# Reshaping a three-helix face and its edge strand against a monooxygenase

The target is an antibiotic biosynthesis monooxygenase from Bacillota.

Target sequence: MYVVMNVLSIPEDAKGHMAQMFAGSGENMKKIPGCLEFQFLDAVGENKQVVYTKWESEADFEAWRNSDAFAQAHSHDRTSRSPATGSKIEKYTVVYQS

Starting binder: GSLEIMVYIDSNNELVVTIDDKDTGLKAKKKVKVNILTFFSEETQERIYDEVLSDERFKLYEDEVLEKLDEFFDIMYMYFGPAAAEAAEAANQ

Here is the predicted structure of the unmutated complex.
Amino acid sequence: MYVVMNVLSIPEDAKGHMAQMFAGSGENMKKIPGCLEFQFLDAVGENKQVVYTKWESEADFEAWRNSDAFAQAHSHDRTSRSPATGSKIEKYTVVYQS
Amino acid sequence: GSLEIMVYIDSNNELVVTIDDKDTGLKAKKKVKVNILTFFSEETQERIYDEVLSDERFKLYEDEVLEKLDEFFDIMYMYFGPAAAEAAEAANQ
């Protein structure tokens, strides 16, 4: 299993609206092959929210991220300029689950 | 750290960028009007870069501001890019 966390820097007064935006995405994520779980998380006492996704495999996540629909929604230049450097994406393999 | 930059969408669907430099006490907030149908176009994103950096308070931290904007756009593409493309297609019908 593979976990991805997208970290957003969000002030307290905007957390509600951001959560509403991502709630719609959660329902769409259930339809993605290999997506097991979607959560939108508030960091308690911090200006931070996290989009949590869990996948059967890294390959399932990468297939979704690189899908034709996603590439068409994003210009090729935008995708090429989207740096992996210092990005607020955190990626994990699950080594234990009870 | 001492420098906090935030990028988010407010309840009026405006893109907001904030700076809080705790070492100097500088605080700034910039709102840019956006359209969800075109939000992910290169043209719109270049406009956002230009509008934010036209403010000297943001220009002072140009590299950090641009990095934070790019991180935000990247995350938003993951979760909203396909939906925005569908909405734009429907609007053209």
């Amino acid at each position: 299993m593979y976990v991805v966390m997208n970290v957003l820097s969000i002030p307290e007064d905007a957390k509600g609206h951001m959560a509403q935006m991502f709630a719609g995405s959660g329902e769409n994520m259930k339809k993605i092959p290999g997506c097991l779980e979607f959560q939108f998380l508030d960091a308690v006492g911090e200006n931070k929210q996290v989009v949590y996704t869990k996948w059967e495999s890294e390959a399932d996540f990468e297939a979704w991220r690189n899908s034709d629909a996603f590439a068409q929604a994003h210009s090729h230049d935008r995708t090429s300029r989207s740096p992996a450097t210092g990005s607020k994406i955190e990626k994990y393999t699950v080594v234990y689950q009870s | 750290g001492s420098l906090e930059i935030m990028v988010y969408i407010d309840s009026n669907n405006e893109l907001v960028v904030t700076i809080d430099d705790k070492d100097t006490g500088l605080k700034a907030k910039k709102k840019v009007k956006v359209n969800i149908l075109t939000f992910f176009s290169e043209e719109t994103q270049e406009r956002i870069y230009d509008e934010v950096l036209s403010d000297e308070r943001f220009k002072l931290y140009e590299d950090e501001v641009l990095e934070k904007l790019d991180e935000f756009f990247d995350i938003m593409y993951m979760y909203f890019g396909p939906a925005a493309a569908e909405a734009a297609e429907a609007a053209n019908q």

Every verdict on binding below comes from a predicted score for the interface, and the structures are modelled too; nothing here was measured.

## Strand 1 and the near end of helix 1

The first mutant paired M6→I, on the binder's strand 1, with E42→Q, on its helix 1. Applied to this binder, the pair yielded a looser predicted binder of the target, so the starting design was kept. M6 had lain against S9, I10, P11 and N47 of the target; I6 kept only S9. Q42 removed a negative charge near the target's D77 but found no lasting contact of its own. The pose also shifted, and the binder's K68 and E71 lost their contacts with S9 and K88. The shorter, branched isoleucine probably filled this patch less well than methionine, though the two mutations were not separated.

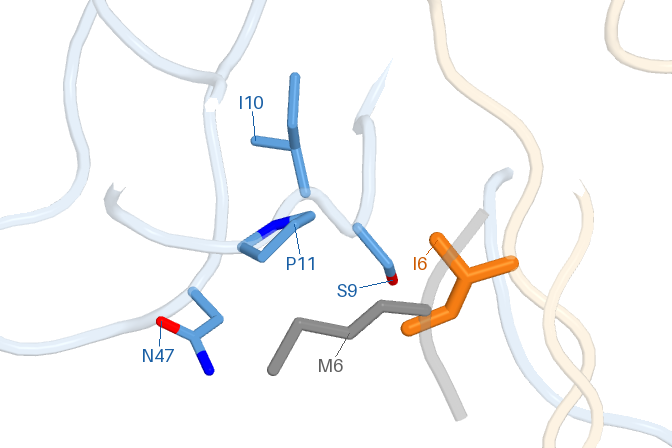
Close-up of M6→I, with the old side chain in gray, the new one in orange and target residues S9, I10, P11 and N47 in blue. Only one of the repeated predictions is pictured each time, with dashes for its possible hydrogen bonds; some don't hold up in repeat predictions, and the text doesn't count them.

## Helix 3 along the target

The next mutant carried F72→N and D74→S, both on helix 3. Once they were introduced, the predicted interaction with the target weakened greatly, and neither was carried forward. F72 had rested on the target's L8, while D74 made only slight contact with R78. The model could not place the new side chains reliably, so there are no new contacts to read. One plausible inference is that polar asparagine was a poor substitute for an aromatic ring against a leucine.

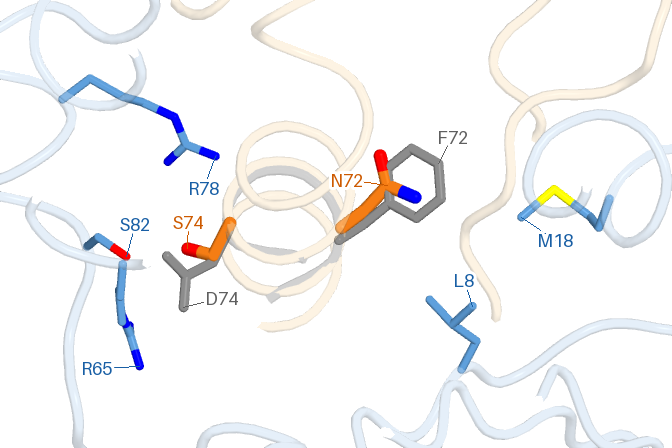
Close-up of F72→N and D74→S, laid onto the earlier design's pose, with target residues L8, M18, R65, R78 and S82.

Three mutations on helix 3 came next: E71→N, Y77→E and Y79→F. Here is what they did to this binder together: they raised its predicted affinity, and all three were carried forward into the best design so far. N71 still lay against the target's K88 and added an H-bond from its side chain to the backbone of V7. Y77 had packed on F70; E77 instead H-bonded to H74 and formed a salt bridge with R78. F79 gave up the tyrosine's H-bond to N6 but stayed among F22, M29, F38 and V51, and gained T53. The likely reasons are a negative charge set beside a positive one at 77 and a less polar ring in a mostly greasy pocket at 79, but the gain belongs to the trio.

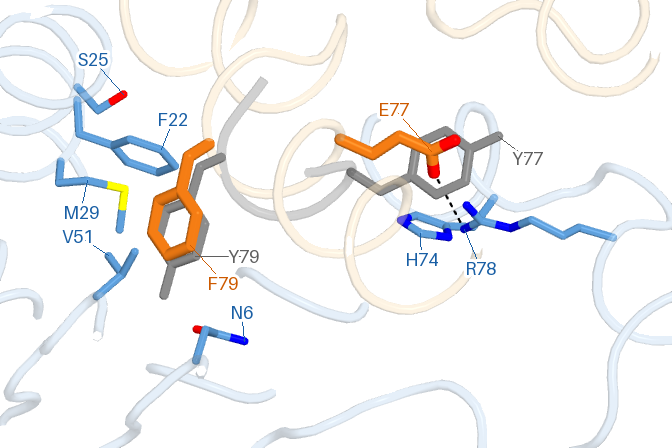
Close-up of Y77→E and Y79→F, with target residues N6, F22, S25, M29, V51, H74 and R78.

The following mutant combined E46→V on helix 1, E77→D on helix 3 and E86→D on helix 4. For the binder carrying them, the predicted association was on par with the best design so far, which was left unchanged. The shorter D77 lost the contacts with H74 and R78 and only grazed D68 and Q72. V46 touched the target as lightly as E46 had, and residue 86 had no steady contact either way. The contacts don't explain why losing a salt bridge cost so little; it may simply matter less than it looks.

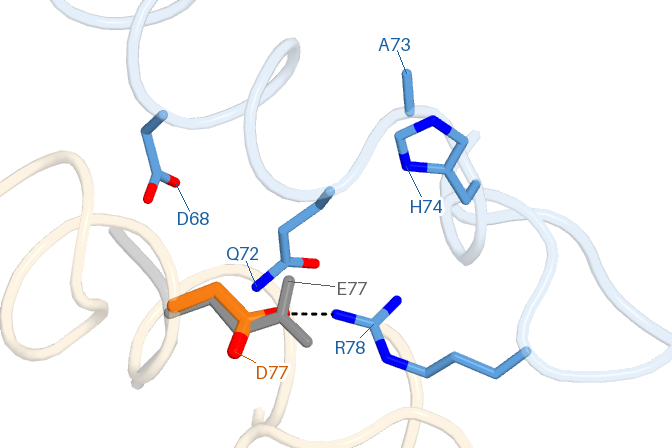
Close-up of E77→D, with target residues D68, Q72, A73, H74 and R78.

## Strand 1 beside A14 and H17

Y8→L, on strand 1, was then tried with F73→D, on helix 3. Applied to this binder, they yielded a far looser predicted binder, and the best design so far stood. Y8 had packed on the target's P11, A14 and M18, and F73 on R78. Neither new side chain could be placed with any assurance. Leucine is greasy but lacks the tyrosine's broad ring, which may be what this surface uses; F73→D could equally be to blame.

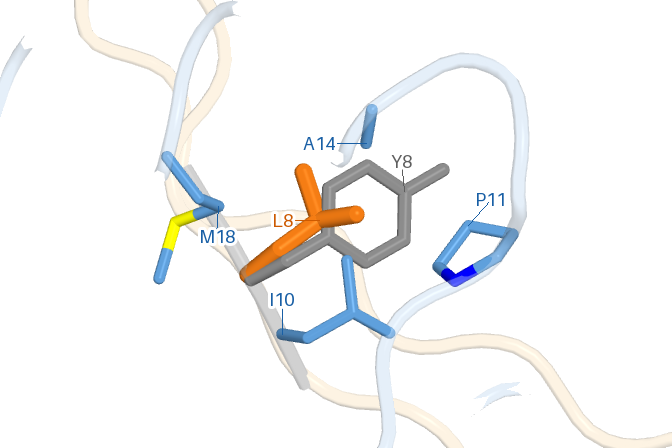
Close-up of Y8→L, laid onto the earlier design's pose, with target residues I10, P11, A14 and M18.

Farther along strand 1, D10→L was joined by E86→D on helix 4. With both introduced, the predicted interaction persisted essentially unaltered, and neither was carried forward. The backbone of D10 had H-bonded to the target's H17; L10 only brushed that histidine. The binder's I9 let go of M21 and N13 lost its H-bond to H17, but S11 now packed on H17 and M76 on M21. These gains may have offset the losses.

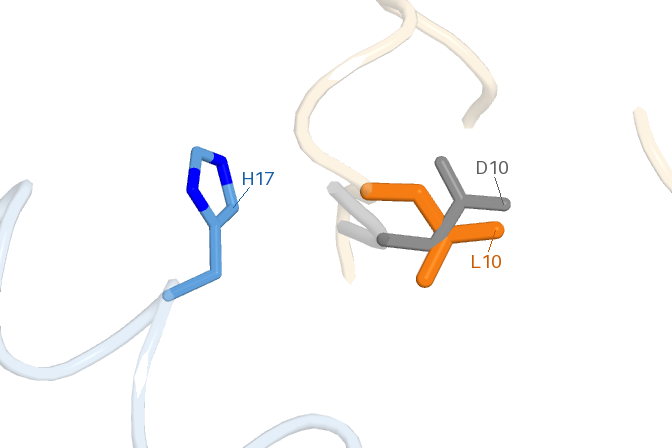
Close-up of D10→L, with target residue H17.

Position 6 was revisited with M6→R, alongside N71→T on helix 3. Here is what the pair did to this binder: it lowered predicted affinity severely, so M6 and N71 were retained. R6 gained an H-bond to S9 and stayed against S9 and N47, but no longer covered I10 and P11. T71 kept K88 yet lost the H-bond to the backbone of V7. Contacts from the binder's E4, Y8 and K68 disappeared as well. A charged side chain probably suited the greasy part of this patch poorly, although the shorter T71 may have shared in the loss.

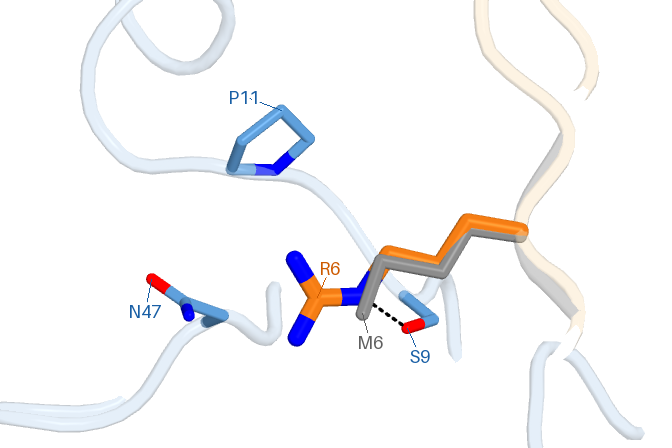
Close-up of M6→R, with the old binder laid onto the new pose and target residues S9, P11 and N47.

The next mutant joined Y8→Q on strand 1 to E67→D and F79→L on helix 3. For the binder carrying all three, the predicted association was strongly disfavored relative to the best design so far, which did not change. Before the change, Y8 packed on P11, A14 and M18, E67 formed a salt bridge with K88, and F79 sat among F22, M29, F38, V51 and T53. The model gave no dependable position for any replacement. Swapping two aromatic rings for smaller or more polar groups is a likely cause, but the trial cannot say which one mattered.

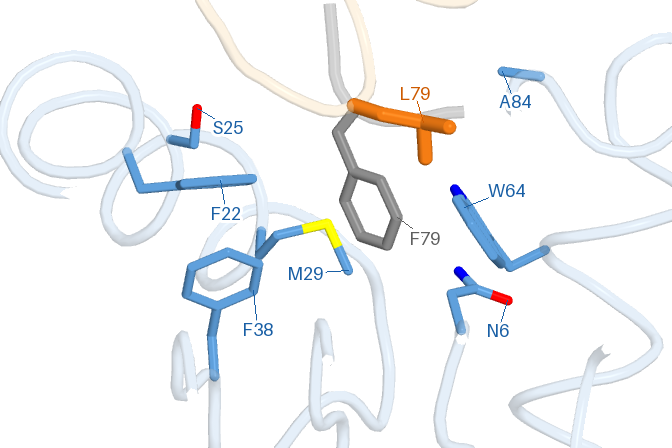
Close-up of F79→L, with target residues N6, F22, S25, M29, F38, W64 and A84.

## Helix 3 between F22 and R78

E42→Y on helix 1 came with D74→G and F80→L on helix 3. Applied to this binder, they yielded a predicted binder about equivalent to the best design so far, and were not carried forward. Y42 packed on the target's H76, where E42 had no steady partner. G74 gave up the salt bridge with R78. L80 still packed on M21 and F22, just as F80 had, which suggests that this site accepts a greasy side chain without needing a ring.

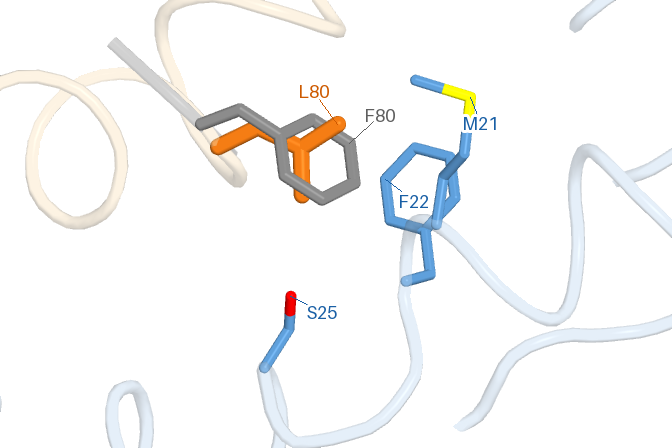
Close-up of F80→L, with target residues M21, F22 and S25.

Two more helix 3 mutations followed, F73→E and E77→L. Once they were in place, the predicted interaction weakened greatly, and both were dropped. E73 exchanged packing on R78 for a salt bridge with it, while L77 lost the H-bond to H74 and the salt bridge with R78. The pose shifted, and H-bonds from the binder's E4, N13 and K68 were lost. The missing charge at 77 cannot be the whole story, since D77 also lost those contacts at little predicted cost; a greasy side chain in this polar spot may be the greater problem.

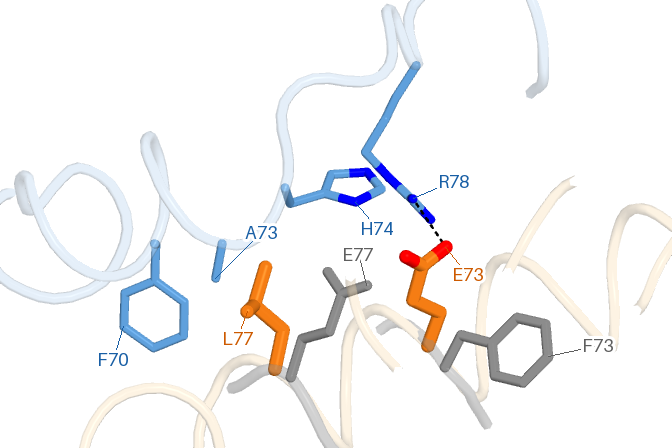
Close-up of F73→E and E77→L, with target residues F70, A73, H74 and R78.

## Strand 1 again, and out to helix 4

M6→W, on strand 1, was paired with E46→Q, on helix 1. Here is what they did to this binder: they lowered its predicted affinity, and M6 and E46 stayed. W6 held on to S9, P11 and N47 but lost I10. The binder's D70 gained a salt bridge with R81, while E4 lost its H-bond to N47 and F72 its packing on L8. The large, rigid tryptophan may have crowded neighbors that methionine accommodates.

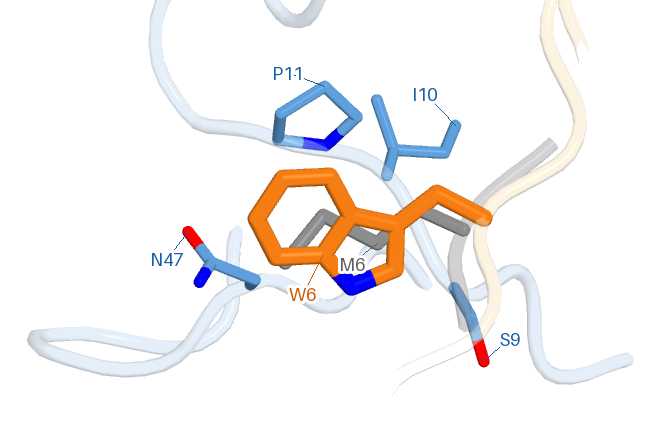
Close-up of M6→W, with target residues S9, I10, P11 and N47.

I5→D on strand 1 was then combined with A88→N on helix 4. For the binder carrying them, the predicted association was heavily disfavored relative to the best design so far, which remained in place. I5 had only grazed the target's S9, and A88 had lightly touched N28 and K31. Neither replacement could be positioned convincingly, and such slender contacts don't explain so large a drop.

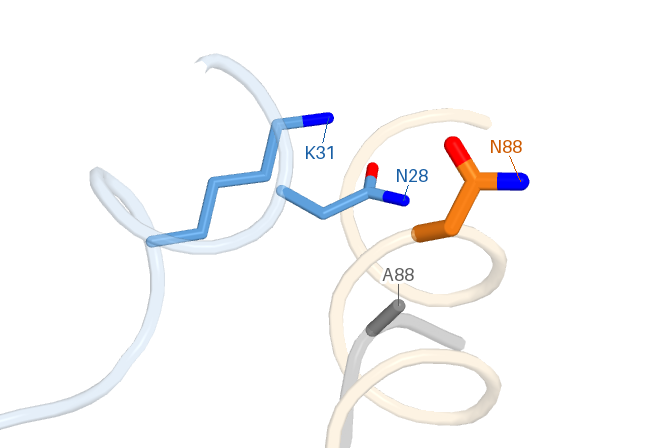
Close-up of A88→N, with target residues N28 and K31.

The next mutant brought together I9→R on strand 1, E42→K on helix 1 and E86→Q on helix 4. Applied to this binder, they yielded a predicted binder roughly equivalent to the best design so far, which was kept. R9 packed on both M18 and M21, where I9 had packed on M21 alone, and K42 formed a salt bridge with D77. The binder's D74 gained an H-bond to H74, but Y8 lost M18 and F72 lost L8. Arginine's long carbon chain probably let it stand in for isoleucine beside the methionines.

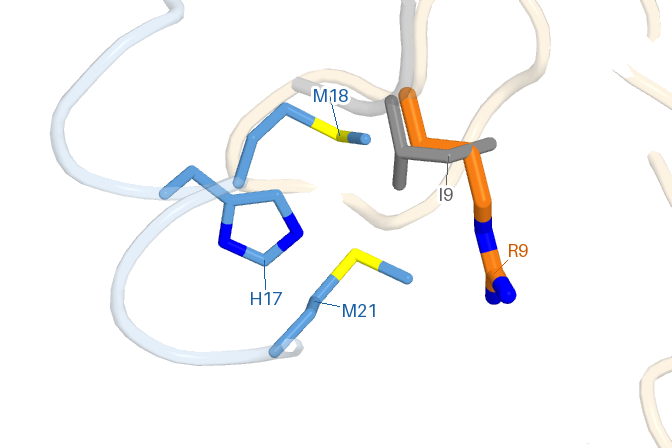
Close-up of I9→R, with target residues H17, M18 and M21.

M6→V on strand 1 was tried with N71→Q and F73→Q on helix 3. With these introduced, the predicted interaction weakened greatly, and none was carried forward. The old side chains had covered S9, I10, P11 and N47 from position 6, H-bonded to the backbone of V7 from 71, and packed on R78 from 73. No trustworthy placement emerged for the new ones. Valine's smaller size and the loss of the ring at 73 are reasonable suspects, but they cannot be told apart here.

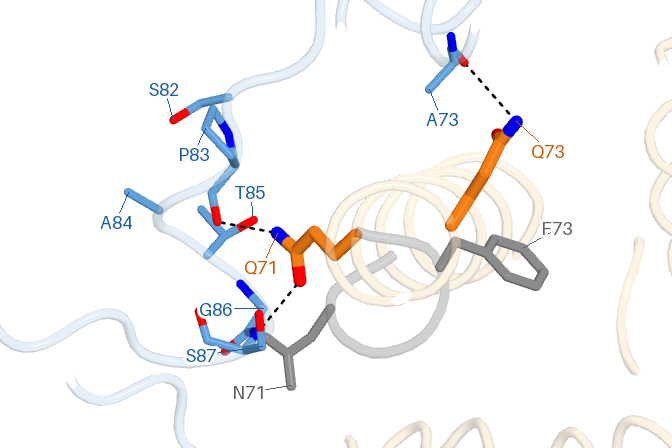
Close-up of N71→Q and F73→Q, with target residues A73, S82, P83, A84, T85, G86 and S87.

## From the K88 loop to F70 and back

E42→K on helix 1 returned, this time with K68→Q on helix 3. Here is what the pair did to this binder: it kept predicted affinity about unchanged, so neither mutation was adopted. K68 had H-bonded to the target's S9; Q68 instead packed on G86 and H-bonded to the backbone of S87. K42 found no steady partner this time. As the pose shifted, L3 and I5 gained backbone H-bonds to T85, while E4, Y8 and N71 each lost a contact. The new contacts may have balanced the old.

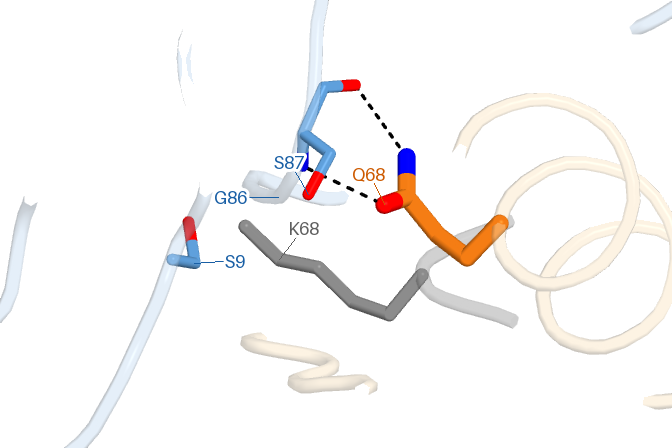
Close-up of K68→Q, with target residues S9, G86 and S87.

Y8→V, on strand 1, was next combined with A83→V, on helix 4. For the binder carrying both, the predicted association was strongly disfavored relative to the best design so far, which was retained. Y8 had packed on P11, A14 and M18, and A83 had just touched A69 and F70. Neither valine could be placed with confidence. Valine is much smaller than tyrosine, so lost coverage at position 8 is a likely cause, though a bulkier residue at 83 may have contributed.

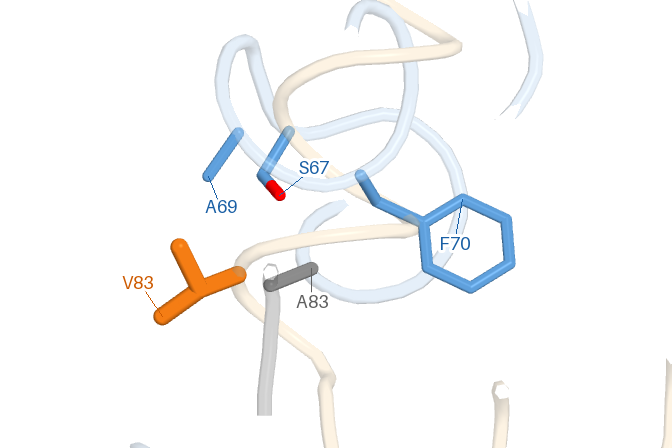
Close-up of A83→V, laid onto the earlier design's pose, with target residues S67, A69 and F70.

K68→E and F80→M, both on helix 3, were then introduced together. Applied to this binder, they yielded a tighter predicted binder, and both were carried forward. K68 had H-bonded to S9; E68 formed a salt bridge with the target's K88. M80 kept the packing on M21 and F22. Elsewhere, the binder's I9 gained H17, D70 gained a salt bridge with R81, and A88 packed on K31. Placing a negative charge near a lysine is the simplest explanation, but the part played by M80 was not isolated.

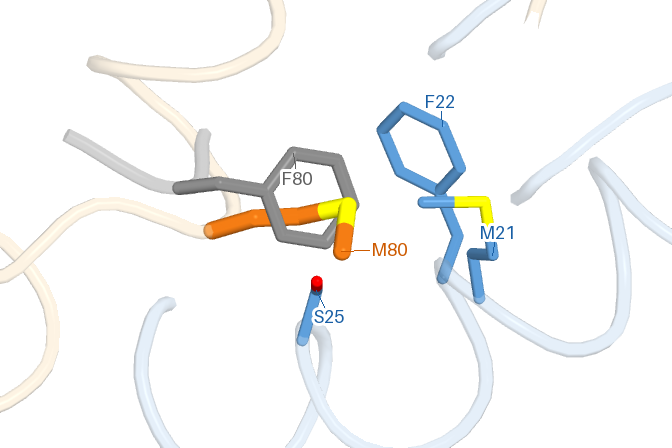
Close-up of F80→M, with target residues M21, F22 and S25.

This mutant was the best design of the run, predicted to bind far better than the starting one. It carries E71→N, Y77→E and Y79→F together with K68→E and F80→M.

Final binder: GSLEIMVYIDSNNELVVTIDDKDTGLKAKKKVKVNILTFFSEETQERIYDEVLSDERFKLYEDEVLEELDNFFDIMEMFMGPAAAEAAEAANQ

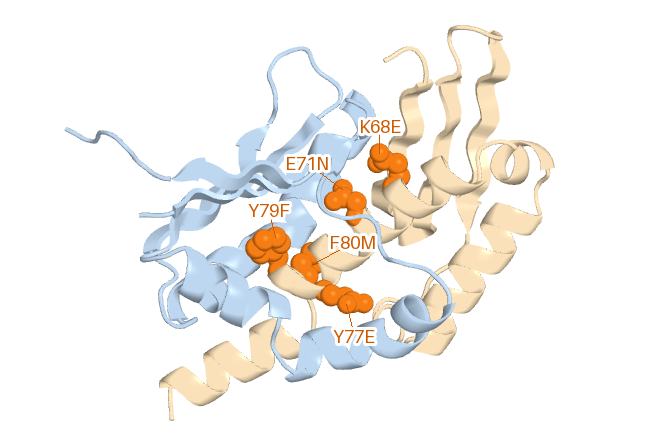
The whole final complex, with the target in pale blue, the binder in pale orange and the side chains that differ from the start as orange spheres.

## What this target wants from a binder

The predictions favor a greasy strand 1 and a helix 3 that mixes greasy and acidic residues. At position 6, methionine is favored over S9, I10, P11 and N47: isoleucine, arginine, tryptophan and valine all appeared in weaker mutants. At position 8, tyrosine is favored over P11, A14 and M18, since leucine, glutamine and valine all came with large losses. Each of those mutants carried other mutations too, so the case is consistent rather than proven.

On helix 3, keep an aromatic ring at 79, where phenylalanine fits the pocket around F22, M29, F38 and V51, and a greasy side chain at 80, where phenylalanine, leucine and methionine all served against M21 and F22. Phenylalanine also looks worth keeping at 72 and 73; every mutant that replaced either one fell far behind, always in company with other changes.

Charge should answer the target's basic residues. Glutamate at 68 can face K88, and an acid at 77 suits the surroundings of H74 and R78, where leucine appeared in a much weaker mutant. Asparagine at 71 can reach the backbone of V7; threonine and glutamine there came with large losses, again alongside other mutations. Positions 9, 10 and 42 seem more forgiving, as each accepted a very different side chain in a mutant that held its predicted affinity.

What to avoid, on these predictions, is trimming or charging the greasy contacts of strand 1, or trading the rings of helix 3 for small or polar groups. A new H-bond or salt bridge did not reliably make up for such losses.